Tuning an antibody against a Pseudomonas CdiI immunity protein

An arginine on one of the target's helices sat where the two chains of this antibody met, hydrogen bonded to the backbone of both. The target was a CdiI immunity protein domain-containing protein from an unclassified Pseudomonas, and the binder was an antibody Fv. All structures and outcomes here were computed, with each predicted complex judged at its interface, and none were measured.

Target sequence: MLLADECLKRFVLWLVSLPFLSAEVLEDSLQDLGGMDGIIENSYYISAYESLGRALVQENSFQSILEFFRVFKLELSVCPEHLYYFVESIVDWSLARGDQLEELISVAPENYKIFLHRRFSPR

Starting antibody: VH: QVQLQESGPGLVKPSETLSLTCTVSGGTVRKGIWSWIRQPPGKGLEWIGYITLRGITDYNPSLRSRVTISVDTSKNQFSLKLSSVTAADTAVYYCARLEVILGTLAPVLDIWGQGTMVTVSS VL: DIQMTQSPSSLSASVGDRVTITCQASQDIYTYLNWYQQKPGKAPKLLIYDASSLQTGVPSRFSGSGSGTDFTFTISSLQPEDIATYYCQQTLKWPTTFGLGTKVDIK

The predicted pose of the binder on its target:
């Protein structure tokens, strides 16, 4: 398992390397938290992952978000639990702009589907 | 296929700034993580640092105070500056693409330039 | 920084021999280890990543194994074109660091 600071650094690097994602806002999204150094010094990891999820949705179409979920296969054993906040933020902001919840959950990684059903299903 | 080519002066005087450029062809510097690595003659490899398009950098702590990596999108290039050089900075300098492997977040250096020798001498 | 210790520093073997190189990390790096080949006068070339995964286009005679602190790189049947120096690289922590290399020659 990677330490929280290593995981965040590499996760940002991985996200900005994906050829089908628009990542301009994504790289800037952490500056309000003091950038990478400020996040690490203050342990703002939850807020950082939430900001990344928001920026991903802000900059990308629903089709790109669906494609992202199809390729997002990162195991939780690699990183701390903070990745749940990233996934939850994507769903929150996708819903806020009117995206189809059921389609989004249907393509989500298996290790997140139960979490998302519990959190976002109205029943 | 993406290809990388280093360029710059082969001789630099002590206390001056080493300046190298890596030209990206067959792809765009706008997509990728771009790295510099050096290898002193007959010795092993030392990672210098990387940069993304939007200026996310990380540098080897051993060099951090002297190194700057930058990107020029109009020329499809990225560059290395190493200030206050000494004979210890004599090495072959490589540019390389850093890729983060999906699923493990493991970084690799999957594409390298041919290298350019830089000698620091009076 | 994580130190990487390669053994041996050099070796000579005959064509067709099985060649084994080891790499030891100063702390647990799980499987965050790569292997590179550097032929004389050339840039390094990625052969293996994540301890055991073969890079696309790399011959199957090359393999890697291990986890934790002890890693092994193997050439199952040495070929003349395998004359090179081989480096391991840990990628668990920045700065990423390399072993000092193992020079492989033909007898």
């Amino acid at each position: 398992m990677l330490l929280a600071d290593e995981c965040l650094k590499r996760f940002v690097l991985w996200l900005v390397s994906l050829p089908f994602l628009s990542a301009e806002v994504l790289e800037d999204s952490l500056q309000d938290l003091g950038g990478m150094d400020g996040i690490i010094e203050n342990s703002y990891y939850i807020s950082a992952y939430e900001s990344l999820g928001r920026a991903l949705v802000q900059e990308n179409s629903f089709q790109s978000i669906l494609e992202f979920f199809r390729v997002f296969k990162l195991e939780l054993s690699v990183c701390p639990e903070h990745l749940y906040y990233f996934v939850e933020s994507i769903v929150d902001w996708s819903l806020a702009r009117g995206d189809q919840l059921e389609e989004l959950i249907s393509v989500a990684p298996e290790n997140y589907k139960i979490f998302l059903h519990r959190r976002f299903s109205p029943r | 296929q993406v290809q990388l080519q280093e360029s710059g002066p082969g001789l630099v005087k002590p206390s001056e700034t080493l300046s190298l450029t890596c030209t990206v062809s067959g792809g765009t510097v706008r997509k990728g993580i771009w790295s510099w690595i050096r290898q002193p003659p007959g010795k092993g490899l030392e990672w210098i640092g990387y940069i993304t398009l939007r200026g996310i950098t990380d540098y080897n702590p051993s060099l951090r105070s002297r190194v700057t990596i930058s990107v020029d999108t109009s020329k499809n290039q990225f560059s290395l500056k190493l200030s206050s050089v000494t004979a210890a900075d004599t090495a072959v300098y490589y540019c390389a693409r850093l890729e983060v492997i999906l699923g493990t977040l493991a970084p690799v250096l999957d594409i390298w330039g041919q290298g350019t020798m830089v000698t620091v001498s009076s | 920084d994580i130190q990487m210790t390669q053994s041996p520093s050099s070796l000579s073997a005959s064509v067709g021999d099985r060649v084994t190189i080891t790499c030891q990390a100063s702390q647990d790096i799980y499987t965050y280890l790569n292997w590179y080949q550097q032929k004389p006068g050339k840039a390094p070339k990625l052969l293996i990543y994540d301890a055991s995964s073969l890079q696309t286009g790399v011959p199957s005679r090359f393999s890697g194994s291990g986890s934790g602190t002890d890693f092994t790189f193997t050439i199952s049947s040495l070929q003349p074109e395998d004359i090179a120096t081989y480096y391991c690289q840990q990628t668990l922590k920045w700065p990423t660091t390399f072993g000092l290399g193992t020079k492989v020659d033909i007898k």

Numbering is sequential along each chain. HC and LC mark the antibody's heavy and light chains, and residues without either label belong to the target. The arginine was Arg10, held by HC Leu105, LC Thr91 and LC Leu92. Nearby, Leu13 and Trp14 offered a hydrophobic surface, while the acidic Glu24, Glu27 and Asp28 faced CDR-H2. Each variant was made from the best design so far, the parent sequence, and compared with it.

The first variant combined HC Ile56 to Val with LC Lys93 to Leu. The isoleucine had packed against Glu27, and the lysine had grazed Glu6 and Arg10. The pair was predicted to weaken binding greatly and was dropped. No reliable pose emerged. A shorter side chain or the loss of a positive charge near Glu6 could have been responsible.

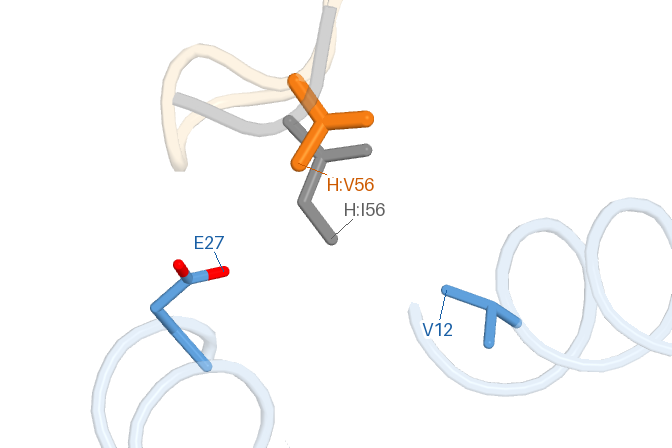
HC Ile56 to Val near Val12 and Glu27, with the old side chain in gray, the new one in orange and target residues in blue. The close-ups each come from a single predicted structure, whose polar contacts are dashed; the text follows the consensus of the predictions, so the two can differ.

Next came HC Val100 to Ile and HC Leu105 to Pro, both in CDR-H3. The valine had rested on Leu13 and Trp14. The leucine, besides bonding to Arg10, had packed against it and against Leu2, Phe11 and Leu74. This variant was far inferior by the score and could not be docked with confidence. Proline restricts the backbone and may have distorted the loop, though the bulkier isoleucine could also have contributed.

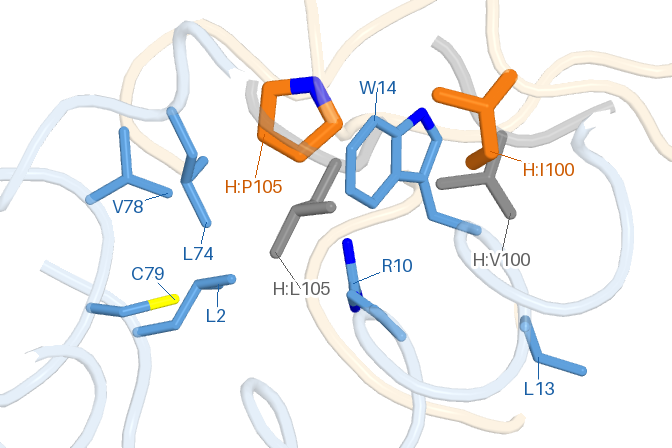
HC Leu105 to Pro and HC Val100 to Ile, laid onto the parent's pose near Arg10, Leu13, Trp14 and Leu74.

LC Leu92 to Pro changed a CDR-L3 residue whose backbone bonded to Arg10. On its own, it was predicted to weaken binding sharply, leaving no dependable pose. The ring probably forced the backbone out of the shape needed to receive the arginine.

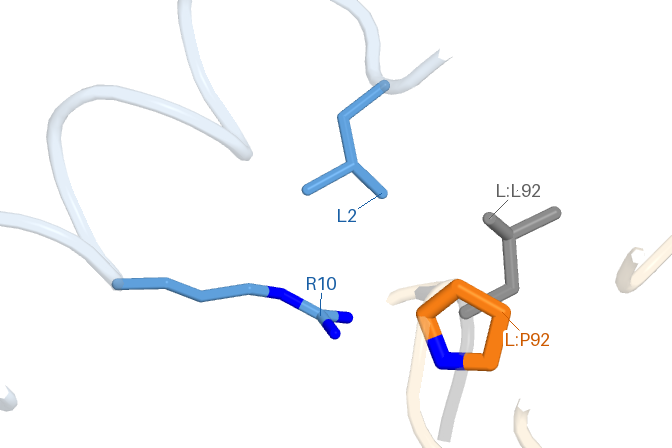
LC Leu92 to Pro, laid onto the parent's pose beside Leu2 and Arg10.

In CDR-H2, HC Tyr50 to Trp was paired with HC Asp58 to Tyr. The tyrosine had lain against Leu13, and the aspartate had just reached Lys9. The result was much inferior by the score, with an uncertain placement. Two larger rings may have crowded the interface, and a negative charge near Lys9 was also gone.

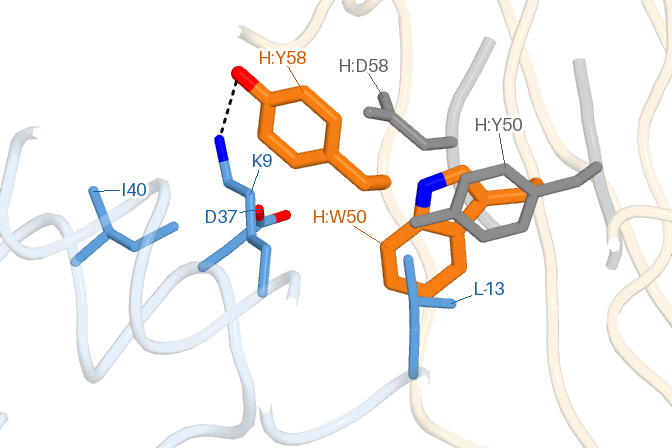
HC Tyr50 to Trp and HC Asp58 to Tyr near Lys9 and Leu13.

HC Pro107 to Gln replaced a CDR-H3 residue that packed against Arg10. The mutation was predicted to strengthen binding, and this variant became the parent sequence. The glutamine only brushed Arg10 and Leu13, but the whole pose shifted. HC Arg30 gained packing on Ala23 and a salt bridge to Glu27, and HC Lys31 moved its hydrogen bond from the backbone of Pro19 to that of Leu18. HC Arg54 lost its bridge to Asp28, and HC Ile56 left Glu27. Removing the proline may have freed the loop and let the antibody settle differently.

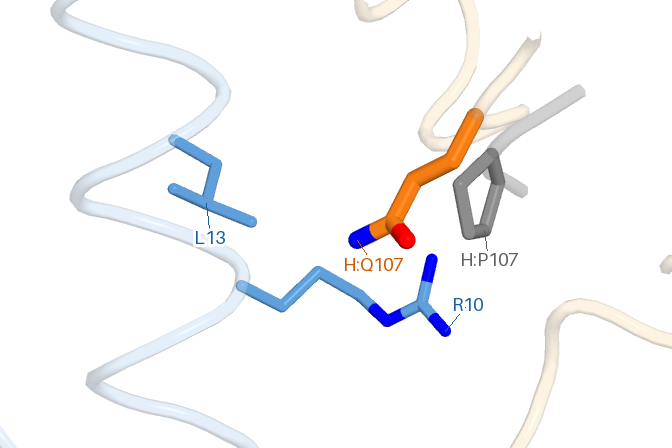
HC Pro107 to Gln beside Arg10 and Leu13.

HC Gly55 to Ser and LC Ser53 to Thr altered two residues with no consistent target contact. Together they were superior by the score, and both were carried forward. Neither new residue engaged the target steadily, so any effect was probably indirect. HC Arg54 traded packing on Glu27 and Gln31 for a salt bridge to Glu27, and HC Leu105 gained packing on Leu74.

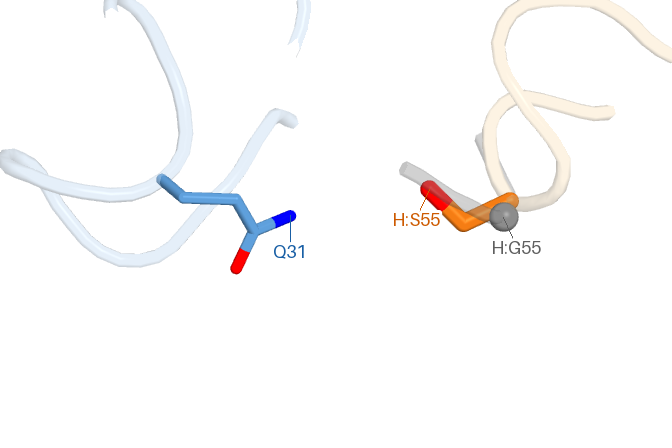
HC Gly55 to Ser near Gln31.

Another variant joined HC Tyr50 to Pro with HC Leu53 to Tyr. The former position touched Leu13, while the leucine nestled among Val16, Ala23, Leu26 and Glu27. Predicted binding weakened drastically, and no convincing pose remained. Proline could have disturbed the strand leading into CDR-H2, and tyrosine may have been too big for the leucine's niche.

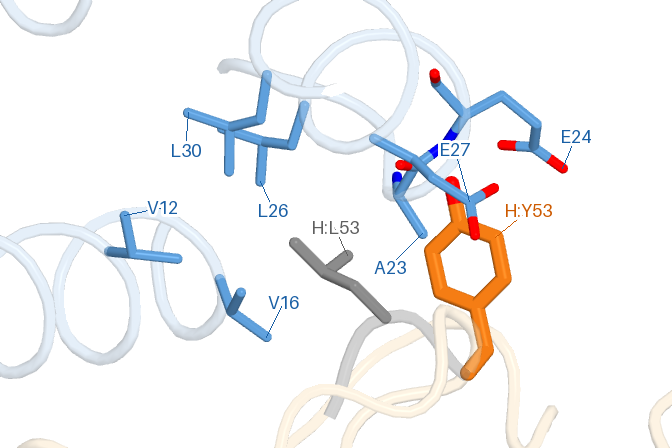
HC Leu53 to Tyr, laid onto the parent's pose among Val16, Ala23, Leu26 and Glu27.

HC Leu102 to Thr and LC Tyr32 to Met replaced residues that packed on Leu18 and Val78, respectively. The variant was inferior by the score and was set aside. The threonine found no lasting partner, the methionine lay against Arg10 instead of Val78, and HC Val100 picked up Ser17. The new contacts apparently did not make up for the lost hydrophobic ones.

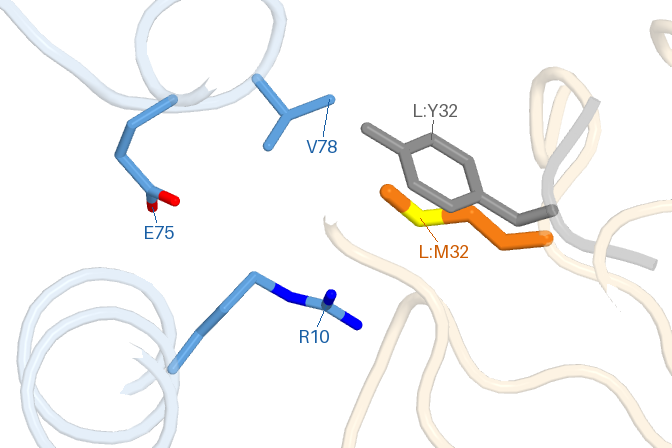
LC Tyr32 to Met near Arg10, Glu75 and Val78.

HC Ile33 to Lys came with HC Tyr50 to His. Both original residues touched Leu13, and the isoleucine also reached Val16. These mutations were predicted to weaken binding severely, and the model could not settle on a pose. A charge and a smaller, more polar ring were probably poor covers for this greasy patch.

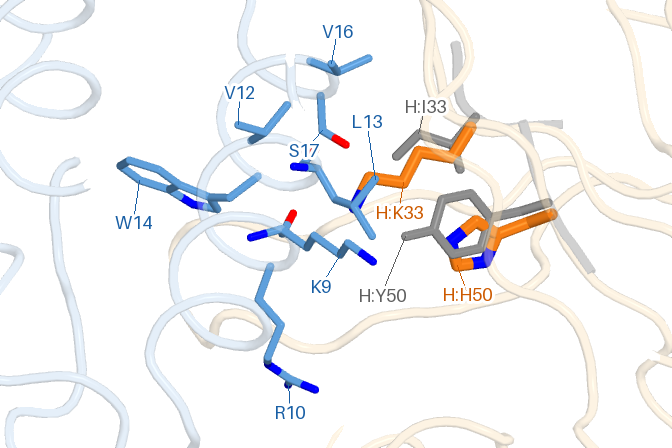
HC Ile33 to Lys and HC Tyr50 to His, laid onto the parent's pose near Leu13 and Val16.

HC Leu53 to Phe, made alone, revisited the niche formed by Val16, Ala23, Leu26 and Glu27. It proved far inferior by the score and gave no trustworthy pose. Since phenylalanine is also hydrophobic, the likely problem was fitting a broad, rigid ring where a branched side chain had sat.

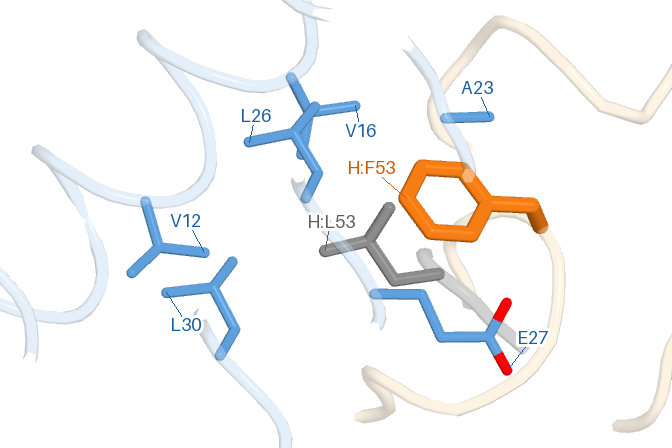
HC Leu53 to Phe among Val16, Ala23, Leu26 and Glu27.

HC Leu53 to Glu was then combined with HC Leu105 to Tyr. The first leucine filled that same niche, and the second now packed on Trp14, Leu74 and Val78 while bonding to Arg10. A large weakening of binding was predicted, again without a clear pose. Glutamate would have put a negative charge among hydrophobic residues and beside Glu27, although the tyrosine's bulk may have mattered too.

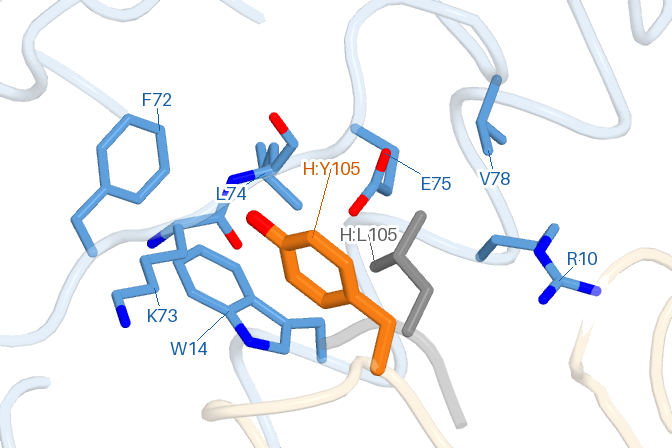
HC Leu105 to Tyr, laid onto the parent's pose near Arg10, Trp14, Leu74 and Val78.

HC Gly103 to Ser added a small side chain where CDR-H3 skimmed Trp14, Val71 and Lys73. Predicted binding was essentially unchanged, so the parent sequence stayed. The serine made no steady contact, while HC Leu102 gained one with Ser17. This position seemed to contribute little directly.

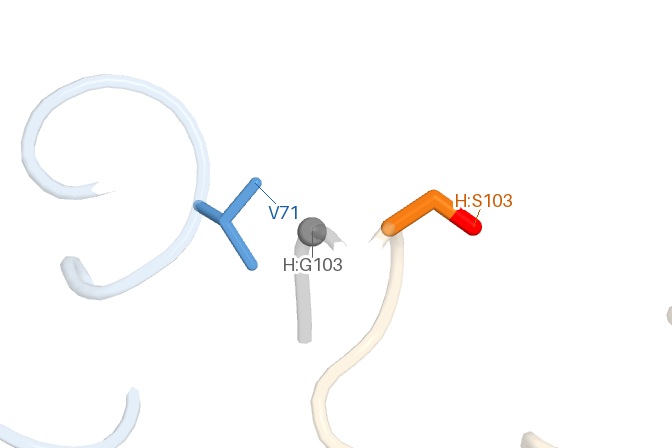
HC Gly103 to Ser near Val71, with the parent laid onto the new pose.

HC Thr104 to Ile and HC Leu105 to Gly changed adjacent residues. The threonine had hardly touched Trp14, whereas the leucine held Arg10 through its backbone and packed on Trp14, Leu74 and Val78. The pair was superior by the score and became the new parent sequence. The isoleucine took over the backbone bond to Arg10 and packed against Arg10, Phe11 and Cys79, while the glycine only grazed Arg10. New backbone hydrogen bonds linked HC Thr57 to Lys9 and LC Trp94 to Glu6, though HC Leu102 lost Leu18. The hydrophobic anchor had in effect moved by one position, perhaps helped by glycine's flexibility, but neither mutation was tried alone.

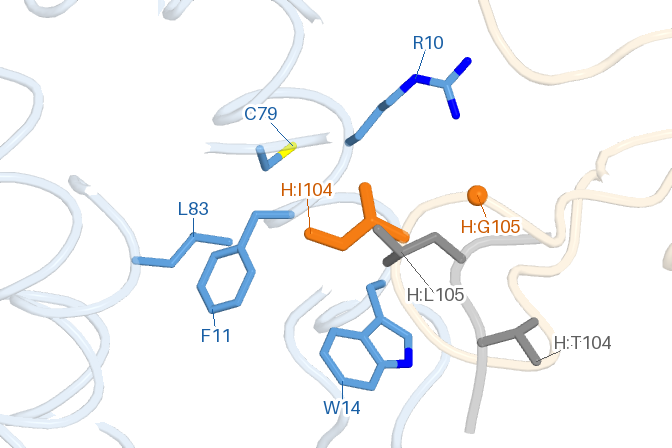
HC Thr104 to Ile and HC Leu105 to Gly near Arg10, Phe11, Trp14 and Cys79, with the parent laid onto the new pose.

HC Thr28 to Ser accompanied HC Asp58 to Asn. The threonine had no regular contact, and the aspartate by now formed a salt bridge with Lys9. The variant was predicted to weaken binding greatly and was not kept. The neutral asparagine barely reached Lys9. HC Arg30 also lost its bridge to Glu27, and HC Lys31 came off Val16 and Ala23. New hydrogen bonds from HC Ser55 to Glu27 and from the HC Gly105 backbone to Arg10 did not compensate. The missing charge was a plausible cause, but the serine might also have unsettled CDR-H1.

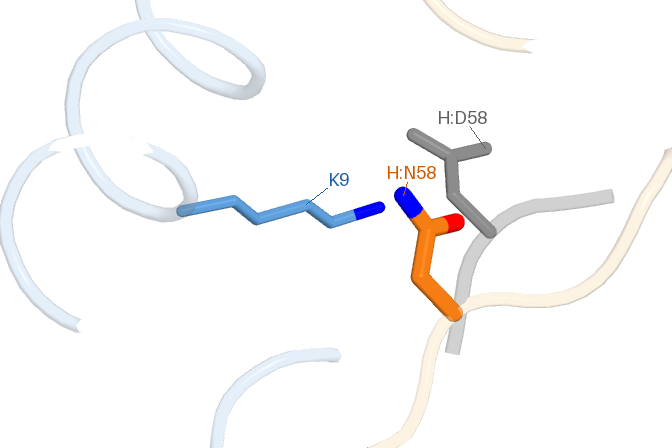
HC Asp58 to Asn beside Lys9.

HC Thr52 to Leu and LC Lys93 to Ile replaced a threonine resting on Leu13 and a lysine lightly touching Leu2, Glu6 and Arg10. By the score this variant was inferior, and the parent sequence stood. The leucine packed on Val16, and the isoleucine on Leu2 and Glu6. HC Ser55 gained hydrogen bonds to Glu27 and Gln31, and HC Asp58 packed on Lys9. However, HC Arg30 and HC Lys31 lost the same contacts as in the previous variant, suggesting that the gains came at the expense of CDR-H1's grip.

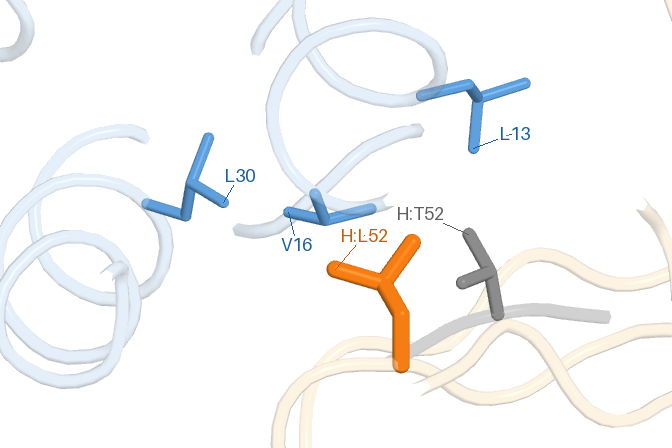
HC Thr52 to Leu near Leu13, Val16 and Leu30.

The best design carried HC Gly55 to Ser, HC Thr104 to Ile, HC Leu105 to Gly, HC Pro107 to Gln and LC Ser53 to Thr. It was far superior to the start by the score, with a confidently predicted interface.

Final antibody: VH: QVQLQESGPGLVKPSETLSLTCTVSGGTVRKGIWSWIRQPPGKGLEWIGYITLRSITDYNPSLRSRVTISVDTSKNQFSLKLSSVTAADTAVYYCARLEVILGIGAQVLDIWGQGTMVTVSS VL: DIQMTQSPSSLSASVGDRVTITCQASQDIYTYLNWYQQKPGKAPKLLIYDASTLQTGVPSRFSGSGSGTDFTFTISSLQPEDIATYYCQQTLKWPTTFGLGTKVDIK

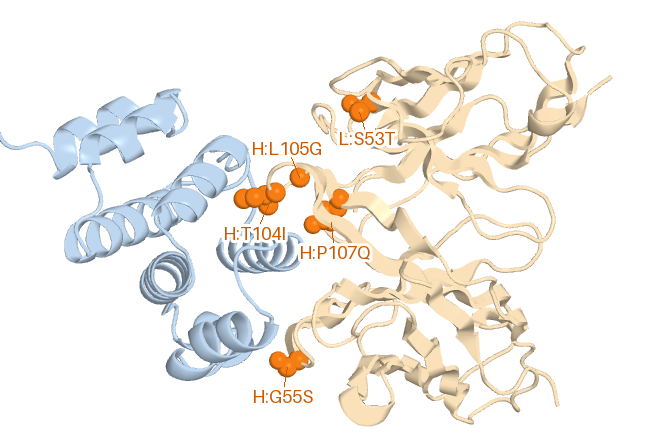
The final complex, with the target in pale blue, the antibody in pale orange and the changed side chains as orange spheres.

For this target, the predictions favored holding Arg10 with backbone hydrogen bonds from HC Ile104, LC Thr91 and LC Leu92, with the branched isoleucine also covering Phe11 and Cys79. Around Leu13, Trp14 and Val16 they favored uncharged packing from HC Ile33, HC Tyr50, HC Thr52 and HC Val100, and a leucine at HC 53 in the niche beside Ala23 and Leu26. Complementary charges flanked this core, with HC Arg30 and HC Arg54 on Glu27 and HC Asp58 on Lys9, while HC Lys31 bonded to the backbone of Leu18 and Leu21.

The clearest things to avoid were an aromatic ring at HC 53 and a proline at LC 92, while glutamine was preferred to proline at HC 107. Paired mutations also argued, less firmly, against putting charges on the hydrophobic patch, removing the acid opposite Lys9, or gaining contacts elsewhere while loosening CDR-H1.